Designing a minibinder against a cupin type-2 domain

The site on this cupin type-2 domain-containing protein is built mostly from beta strands and is rich in tryptophan and tyrosine. The chemical problem is to cover those broad rings without stranding the polar groups among them, which lose contact with water when a partner docks.

Target sequence: MRSDTVRVDQRAVAREWGARGFSCDLWVDPPGQVWEDYRHATDELVMPVEGGLELEFGGRCVRPEPGEEILIPAGVSHTVRNIGGTSVKWLYGYSR

Starting design, a 68-residue helical minibinder: QPSERHREIARRVIAYLREHRGEAPEEDYRRAIAALELMARGEATPNEVAMALLPVLTQEEFKEFPLH

Structure prediction before any mutation:
Amino acid sequence: MRSDTVRVDQRAVAREWGARGFSCDLWVDPPGQVWEDYRHATDELVMPVEGGLELEFGGRCVRPEPGEEILIPAGVSHTVRNIGGTSVKWLYGYSR
Amino acid sequence: QPSERHREIARRVIAYLREHRGEAPEEDYRRAIAALELMARGEATPNEVAMALLPVLTQEEFKEFPLH
Repeated sequence: MRSDTVRVDQRAVAREWGARGFSCDLWVDPPGQVWEDYRHATDELVMPVEGGLELEFGGRCVRPEPGEEILIPAGVSHTVRNIGGTSVKWLYGYSR
Repeated sequence: QPSERHREIARRVIAYLREHRGEAPEEDYRRAIAALELMARGEATPNEVAMALLPVLTQEEFKEFPLH
């Protein structure tokens, strides 16, 4: 058992996000991957599952821990970075 | 079944790659197109397709075809 790692239950997150009107999908990025200056018409939820993820949006730069949910408001430009030395796994969802 | 958005993205990117070739090896273009065709049939995830597109699309081109 890894004592410093939060285990994320993707099915539970998907149910909770679904109840709030959000989709929920898993994404995996290799080390060093950056998705720079993306923008969506809907609100977006993001939650890291494993590895180090950095989100930059609205003048903020945050590094949520696994299991920590971040809301990116509709229309706000955002950048997603894998800042770890391994693959990062993260969930994302858009409002319906 | 793939989303309507991802089916449309697959069609658009395939057409784009067939008409706009950069300096990547021909095999990278073939792999990218094959991955897009698989996604359009529900046989590859958007994540898998994004990885196949990294060698053949610029960052700016990726913004025109977001797979997230």

All structures and effects on binding described here are computed, and none has been measured. Substitutions are always in the binder, and each variant is made from, and compared with, the best design so far.

If you make F62V/L67F in this binder, predicted binding goes down. The binder's Phe62, in helix 4, rests against target Trp35, whereas valine only grazes Trp35 and Tyr38. Tail position 67 skims target Trp27 and Tyr92 with either side chain. Losing the ring at 62 is the likelier cost, and a new contact between binder Met51 and Trp35 does not compensate.

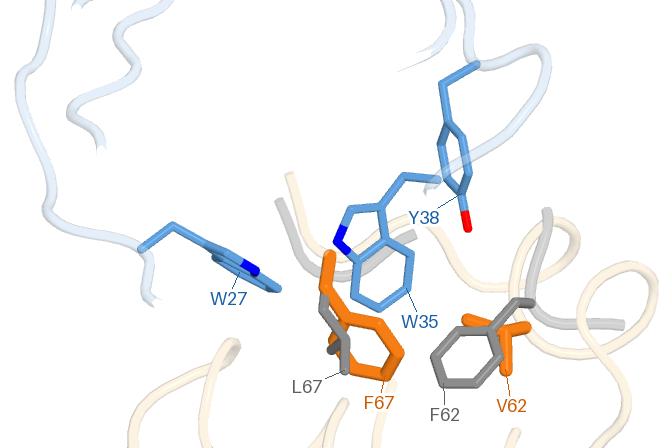
F62V/L67F near target Trp27, Trp35 and Tyr38, with old side chains gray, new ones orange and target residues blue. Each close-up shows one of several predicted models, with close polar atoms joined by dashes; the text counts only contacts that most of the models share.

Following N47L, the modelled complex is far less stable. The binder's Asn47, in helix 3, lies against target Trp27 and hydrogen-bonds to the backbone of Val28. Leucine is similar in size but cannot make that bond, which may explain why no reliable docking emerges.

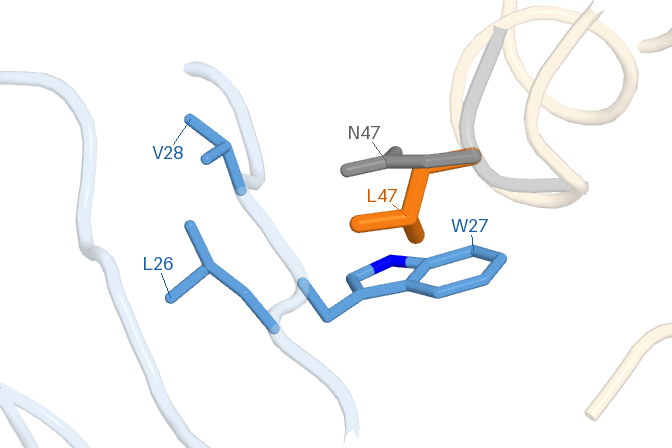
N47L laid onto the earlier pose, beside target Leu26, Trp27 and Val28.

The K63Y/H68Y variant's predicted hold on the target is far looser. Lys63, in the binder's helix 4, lies along target Asp37 and Tyr38. The terminal His68 nestles among target Trp27, Trp35, Trp90 and Tyr92, and its backbone hydrogen-bonds to Tyr94. With the tyrosines, the binder's placement becomes uncertain, perhaps because a stiff, bulky ring fits poorly at one or both positions.

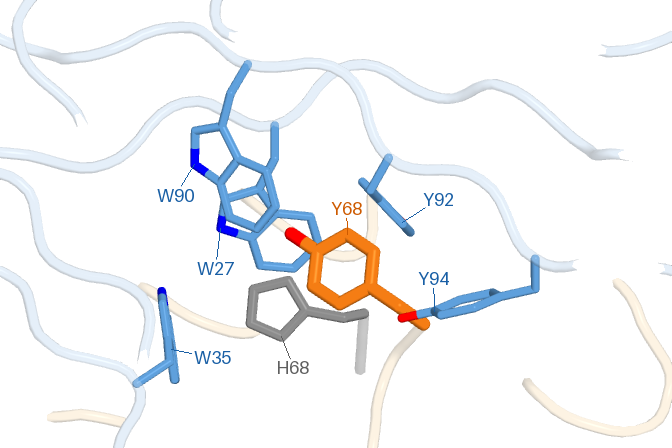
H68Y laid onto the earlier pose, among target Trp27, Trp35, Trp90, Tyr92 and Tyr94.

All told, the N47Q variant is predicted to bind far more weakly, with no convincing bound arrangement. Glutamine keeps the amide but carries it one carbon farther out. The bond to the target's Val28 backbone therefore seems to need the right reach as well as the right chemistry.

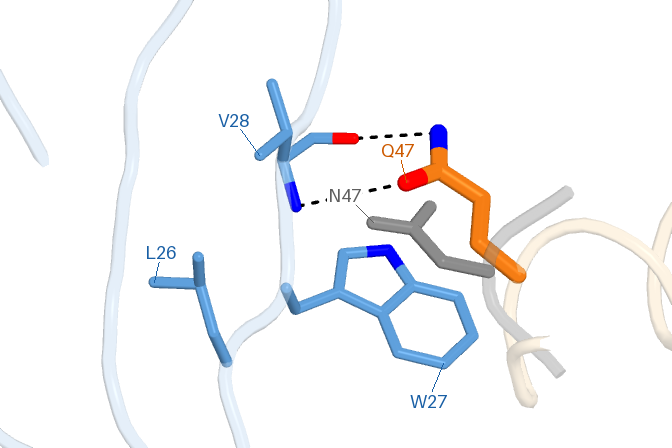
N47Q beside target Leu26, Trp27 and Val28.

If you make V49A/H68Q, computed binding goes up, and both substitutions are carried forward. Position 49, in helix 3, has no lasting contact with the target before or after. Gln68 keeps target Trp27 and Tyr92 but gives up Trp35, Trp90 and the bond to Tyr94, while binder Lys63 gains a hydrogen bond to the target's Asp37 backbone. A less enclosed tail may let helix 4 settle better, though this pair cannot apportion the credit.

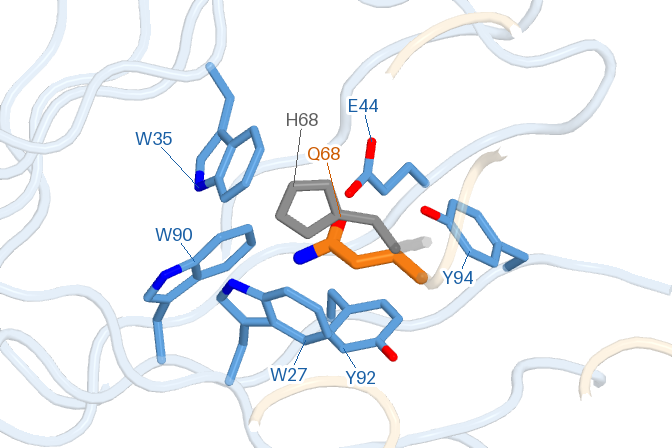
H68Q with target Trp27, Trp35, Glu44, Trp90, Tyr92 and Tyr94.

Following P2Y, the predicted complex is far less stable and has no well-defined geometry. Pro2 sits in the binder's opening loop and makes no steady contact with the target, so the contacts do not explain this result.

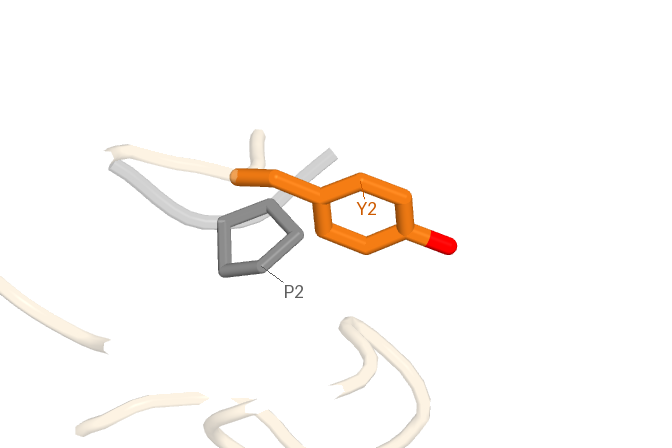
P2Y laid onto the earlier pose, with no target residue close enough to draw.

Judged against the best design so far, F62W/K63H has a far looser modelled hold, and its docking is unresolved. Binder Phe62 covers target Trp35, while Lys63 now bonds to the backbone of Glu36 and Asp37 and lies on Tyr38. Histidine lacks lysine's reach and dependable positive charge, and tryptophan needs more room than phenylalanine. Either could be responsible.

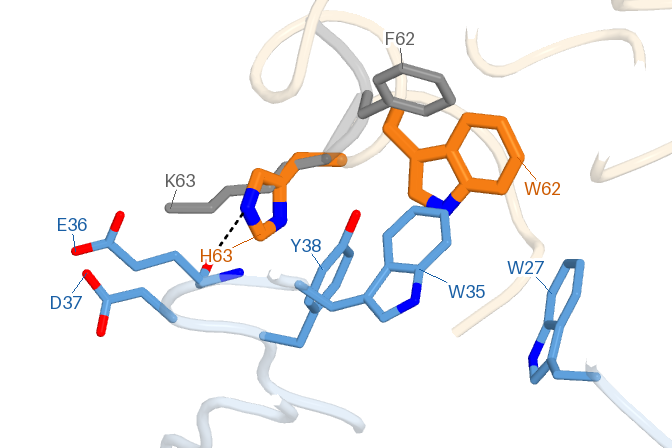
F62W/K63H beside target Trp27, Trp35, Glu36, Asp37 and Tyr38.

The L67Y/Q68I variant is expected to bind far more weakly. In the binder's tail, Tyr67 reaches target Tyr94, where leucine only brushed Trp27, and Ile68 keeps Trp27 but loses Tyr92. Binder Arg5, Met51 and Phe62 gain contacts with target Tyr94, Trp35 and Tyr38, respectively. However, Met51 leaves target Pro30, Leu54 leaves Gln33, and Gln59 loses its hydrogen bond to the Val34 backbone. The binder appears to shift, trading useful contacts for poorer ones.

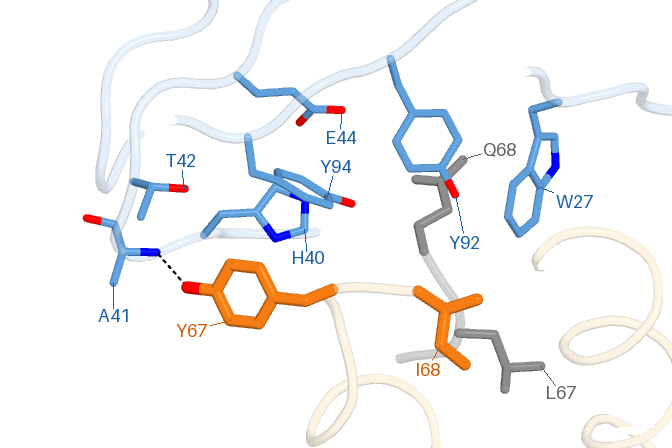
L67Y/Q68I with target Trp27, His40, Ala41, Thr42, Glu44, Tyr92 and Tyr94.

If you make V13A, predicted binding goes up, and this substitution is also carried forward. Position 13, in helix 1, has no steady contact with the target as either residue. Alanine favors helices more than valine does and might steady the fold, but the contacts offer no explanation.

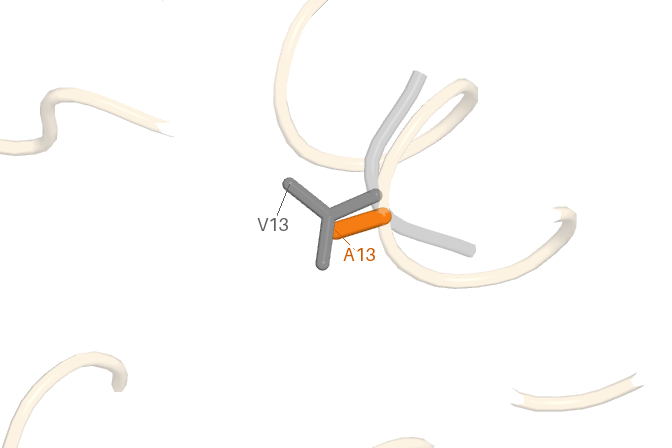
V13A, with no target residue close enough to draw.

Following Q68H, the computed complex is less stable. Restoring histidine adds target Trp35 and Trp90 to the Trp27 and Tyr92 that glutamine touches, and binder Lys63 gains packing against target Asp37. This lone substitution shows that glutamine is preferred here despite touching less, and suggests that it contributed to the gain from V49A/H68Q.

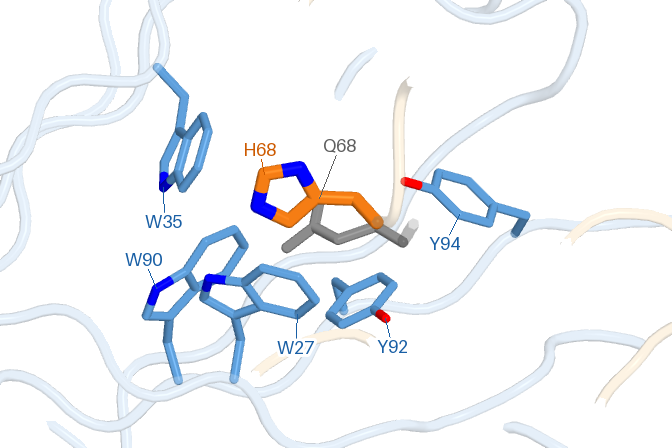
Q68H among target Trp27, Trp35, Trp90, Tyr92 and Tyr94.

The A50E variant's expected hold is far looser, and the binder finds no dependable position. Ala50 presents just a methyl group from helix 3 to target Trp27. Glutamate probably crowds that ring and puts a negative charge where water has little access.

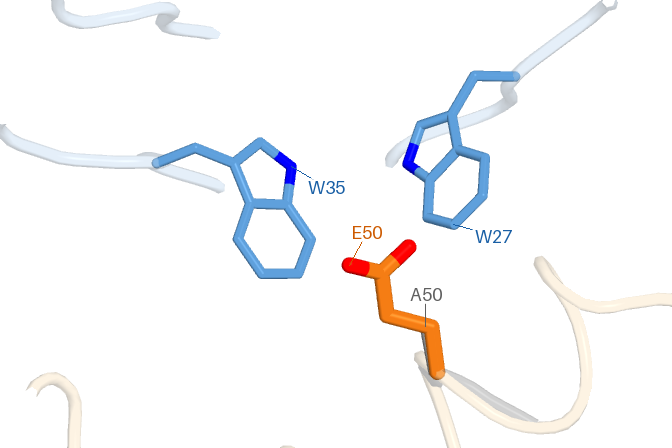
A50E laid onto the earlier pose, beside target Trp27 and Trp35.

All told, P46A/Q68A is predicted to bind far more weakly, without a trustworthy bound structure. Binder Pro46, early in helix 3, only grazes target Trp27, while Gln68 lies against Trp27 and Tyr92. The alanines may uncover those rings, or losing proline may loosen the start of the helix.

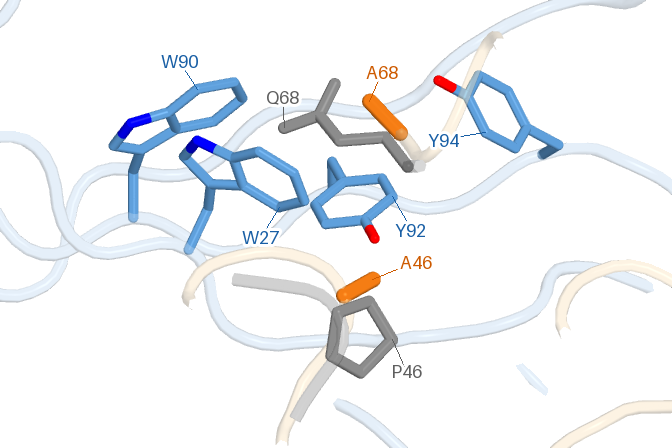
P46A/Q68A with target Trp27, Trp90, Tyr92 and Tyr94.

If you make K63W, modelled binding goes down sharply and the docking becomes uncertain. Lysine can lay its carbon chain on target Tyr38 while offering hydrogen bonds to the Glu36 and Asp37 backbone. Tryptophan is unlikely to do both, and the same limitation would fit the earlier tyrosine and histidine variants.

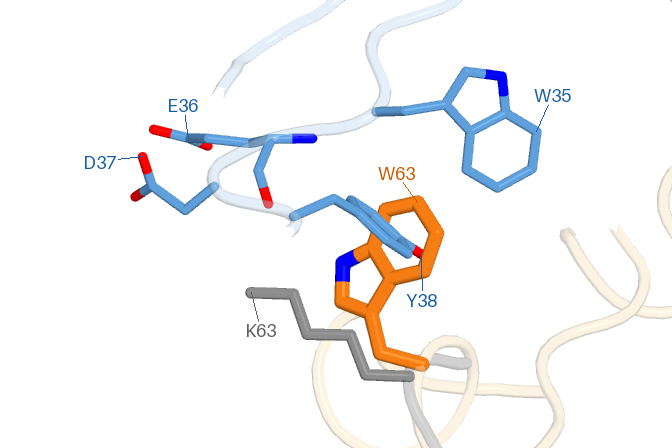
K63W laid onto the earlier pose, beside target Trp35, Glu36, Asp37 and Tyr38.

Following M51D/Q68R, the predicted complex is far less stable. The binder's Met51, in helix 3, covers target Pro30, whereas the short, charged aspartate makes no lasting contact. Arg68 keeps target Trp27 and Tyr92 and adds Trp90, a salt bridge to Glu44 and a bond from its backbone to Tyr94. Binder Lys63 also gains packing on target Asp37. Uncovering Pro30 may outweigh all this, although arginine is not tested alone.

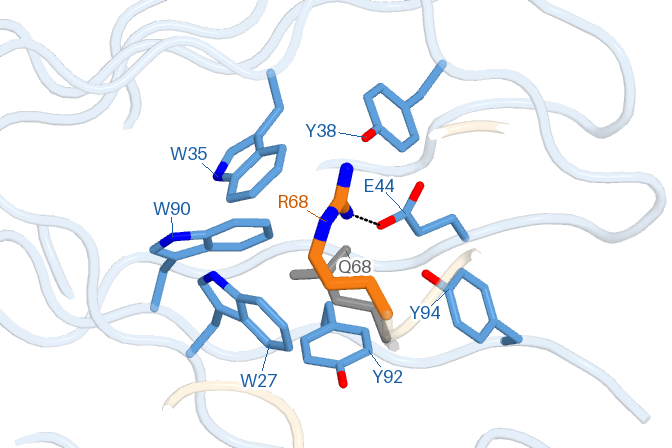
Q68R with target Trp27, Trp35, Tyr38, Glu44, Trp90, Tyr92 and Tyr94.

Against the best design so far, L54H/Q59W has a far looser computed hold, with no credible placement. Leu54, in the binder's helix 3, rests on target Gln33 and Trp35, and Gln59, in helix 4, bonds to the Val34 backbone. Histidine makes a nonpolar contact more polar and tryptophan swaps an amide for a bulky ring, so both may disturb the fit along this strand.

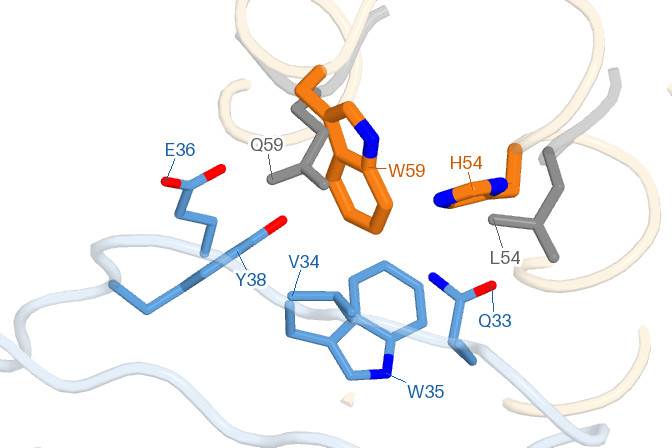
L54H/Q59W laid onto the earlier pose, along target Gln33, Val34, Trp35, Glu36 and Tyr38.

N47L, now made alongside Ala13, Ala49 and Gln68, is again predicted to bind far more weakly. Asn47 here touches target Trp27 and Val28 and retains its bond to the Val28 backbone. Leucine once more leaves the docking undetermined, suggesting that gains elsewhere have not made that bond dispensable.

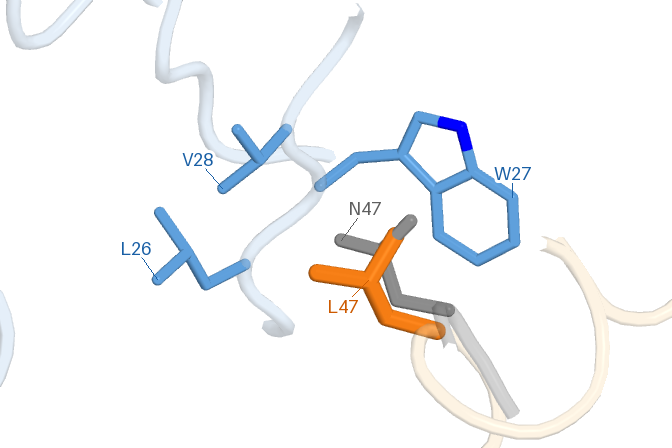
N47L beside target Leu26, Trp27 and Val28.

If you make F62W/Q68F, expected binding falls steeply. Binder Trp62 stays on target Trp35, and Phe68 adds Trp35 and Tyr38 to the contacts with Trp27 and Tyr92. Yet binder Leu54 loses Trp35, and Lys63 loses its bond to the target's Asp37 backbone. The larger side chains seem to displace their neighbors, though their separate effects are unknown.

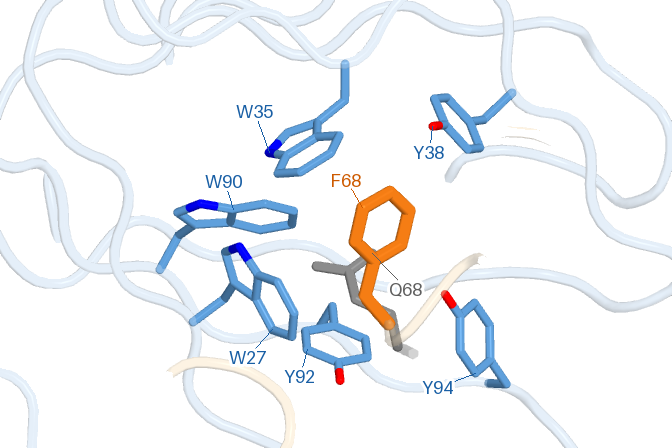
Q68F among target Trp27, Trp35, Tyr38, Trp90, Tyr92 and Tyr94.

Following M51Q/L54K, the modelled complex is far less stable and takes no clear form. Binder Met51 and Leu54 make a nonpolar patch over target Pro30, Gln33 and Trp35. Glutamine and lysine have enough length, but their polar tips probably favor water over this surface, consistent with the earlier polar replacements at both positions.

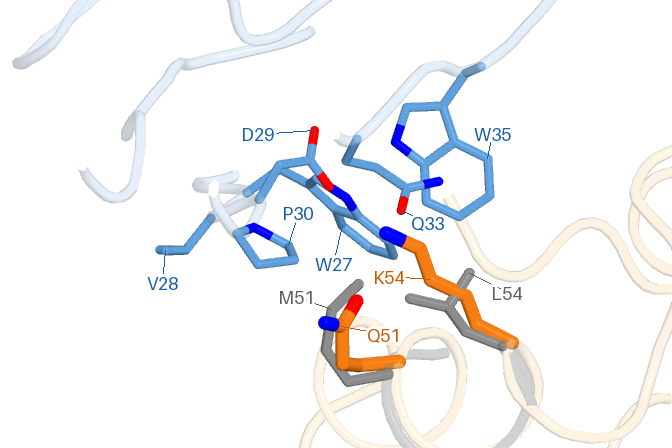
M51Q/L54K laid onto the earlier pose, with target Trp27, Val28, Asp29, Pro30, Gln33 and Trp35.

The P46M/N47I variant's predicted hold is far looser, and its position on the target is in doubt. Methionine replaces the proline that skims target Trp27, and isoleucine removes the amide that bonds to the Val28 backbone. The other results at 47 make that lost bond a plausible cause, but Met46 may contribute.

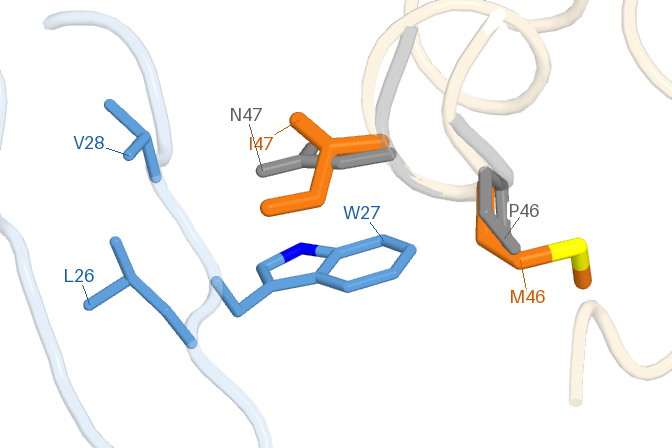
P46M/N47I laid onto the earlier pose, beside target Leu26, Trp27 and Val28.

The best design overall is V13A/V49A/H68Q. It is predicted to bind far better than the starting design, and its interface is modelled with confidence.

Final sequence: QPSERHREIARRAIAYLREHRGEAPEEDYRRAIAALELMARGEATPNEAAMALLPVLTQEEFKEFPLQ

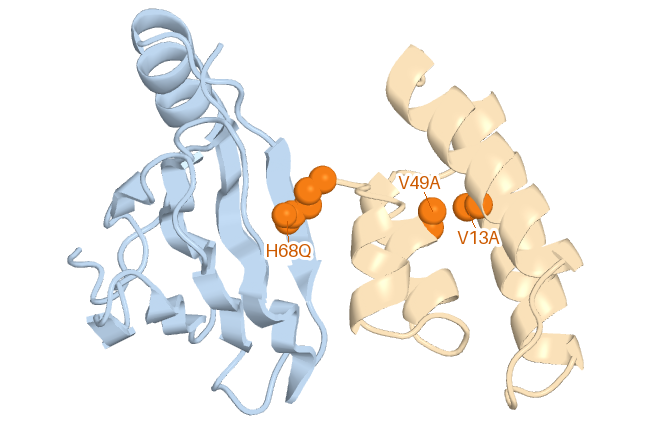
The whole final complex, with the target pale blue, the binder pale orange and side chains that differ from the start as orange spheres.

The predictions favor a binder that pairs hydrogen bonds to the target's backbone with closely fitted nonpolar contacts. Single substitutions give the clearest support to asparagine at 47 for target Val28, a small alanine at 50 against Trp27, and a long, flexible lysine at 63 for Glu36, Asp37 and Tyr38. At 68, they favor glutamine over histidine against Trp27 and Tyr92.

Paired substitutions suggest, less firmly, keeping nonpolar Met51 on target Pro30 and Leu54 on Gln33 and Trp35, along with Gln59's amide at the Val34 backbone and Phe62's ring on Trp35. Away from the interface, the predictions favor Ala13 and keeping Pro2, while Ala49 is supported only in company with Gln68. They argue against lengthening or removing the amide at 47, putting polar or charged groups at 50, 51 or 54, and adding aromatic bulk to helix 4 or the tail simply to touch more of the target's rings.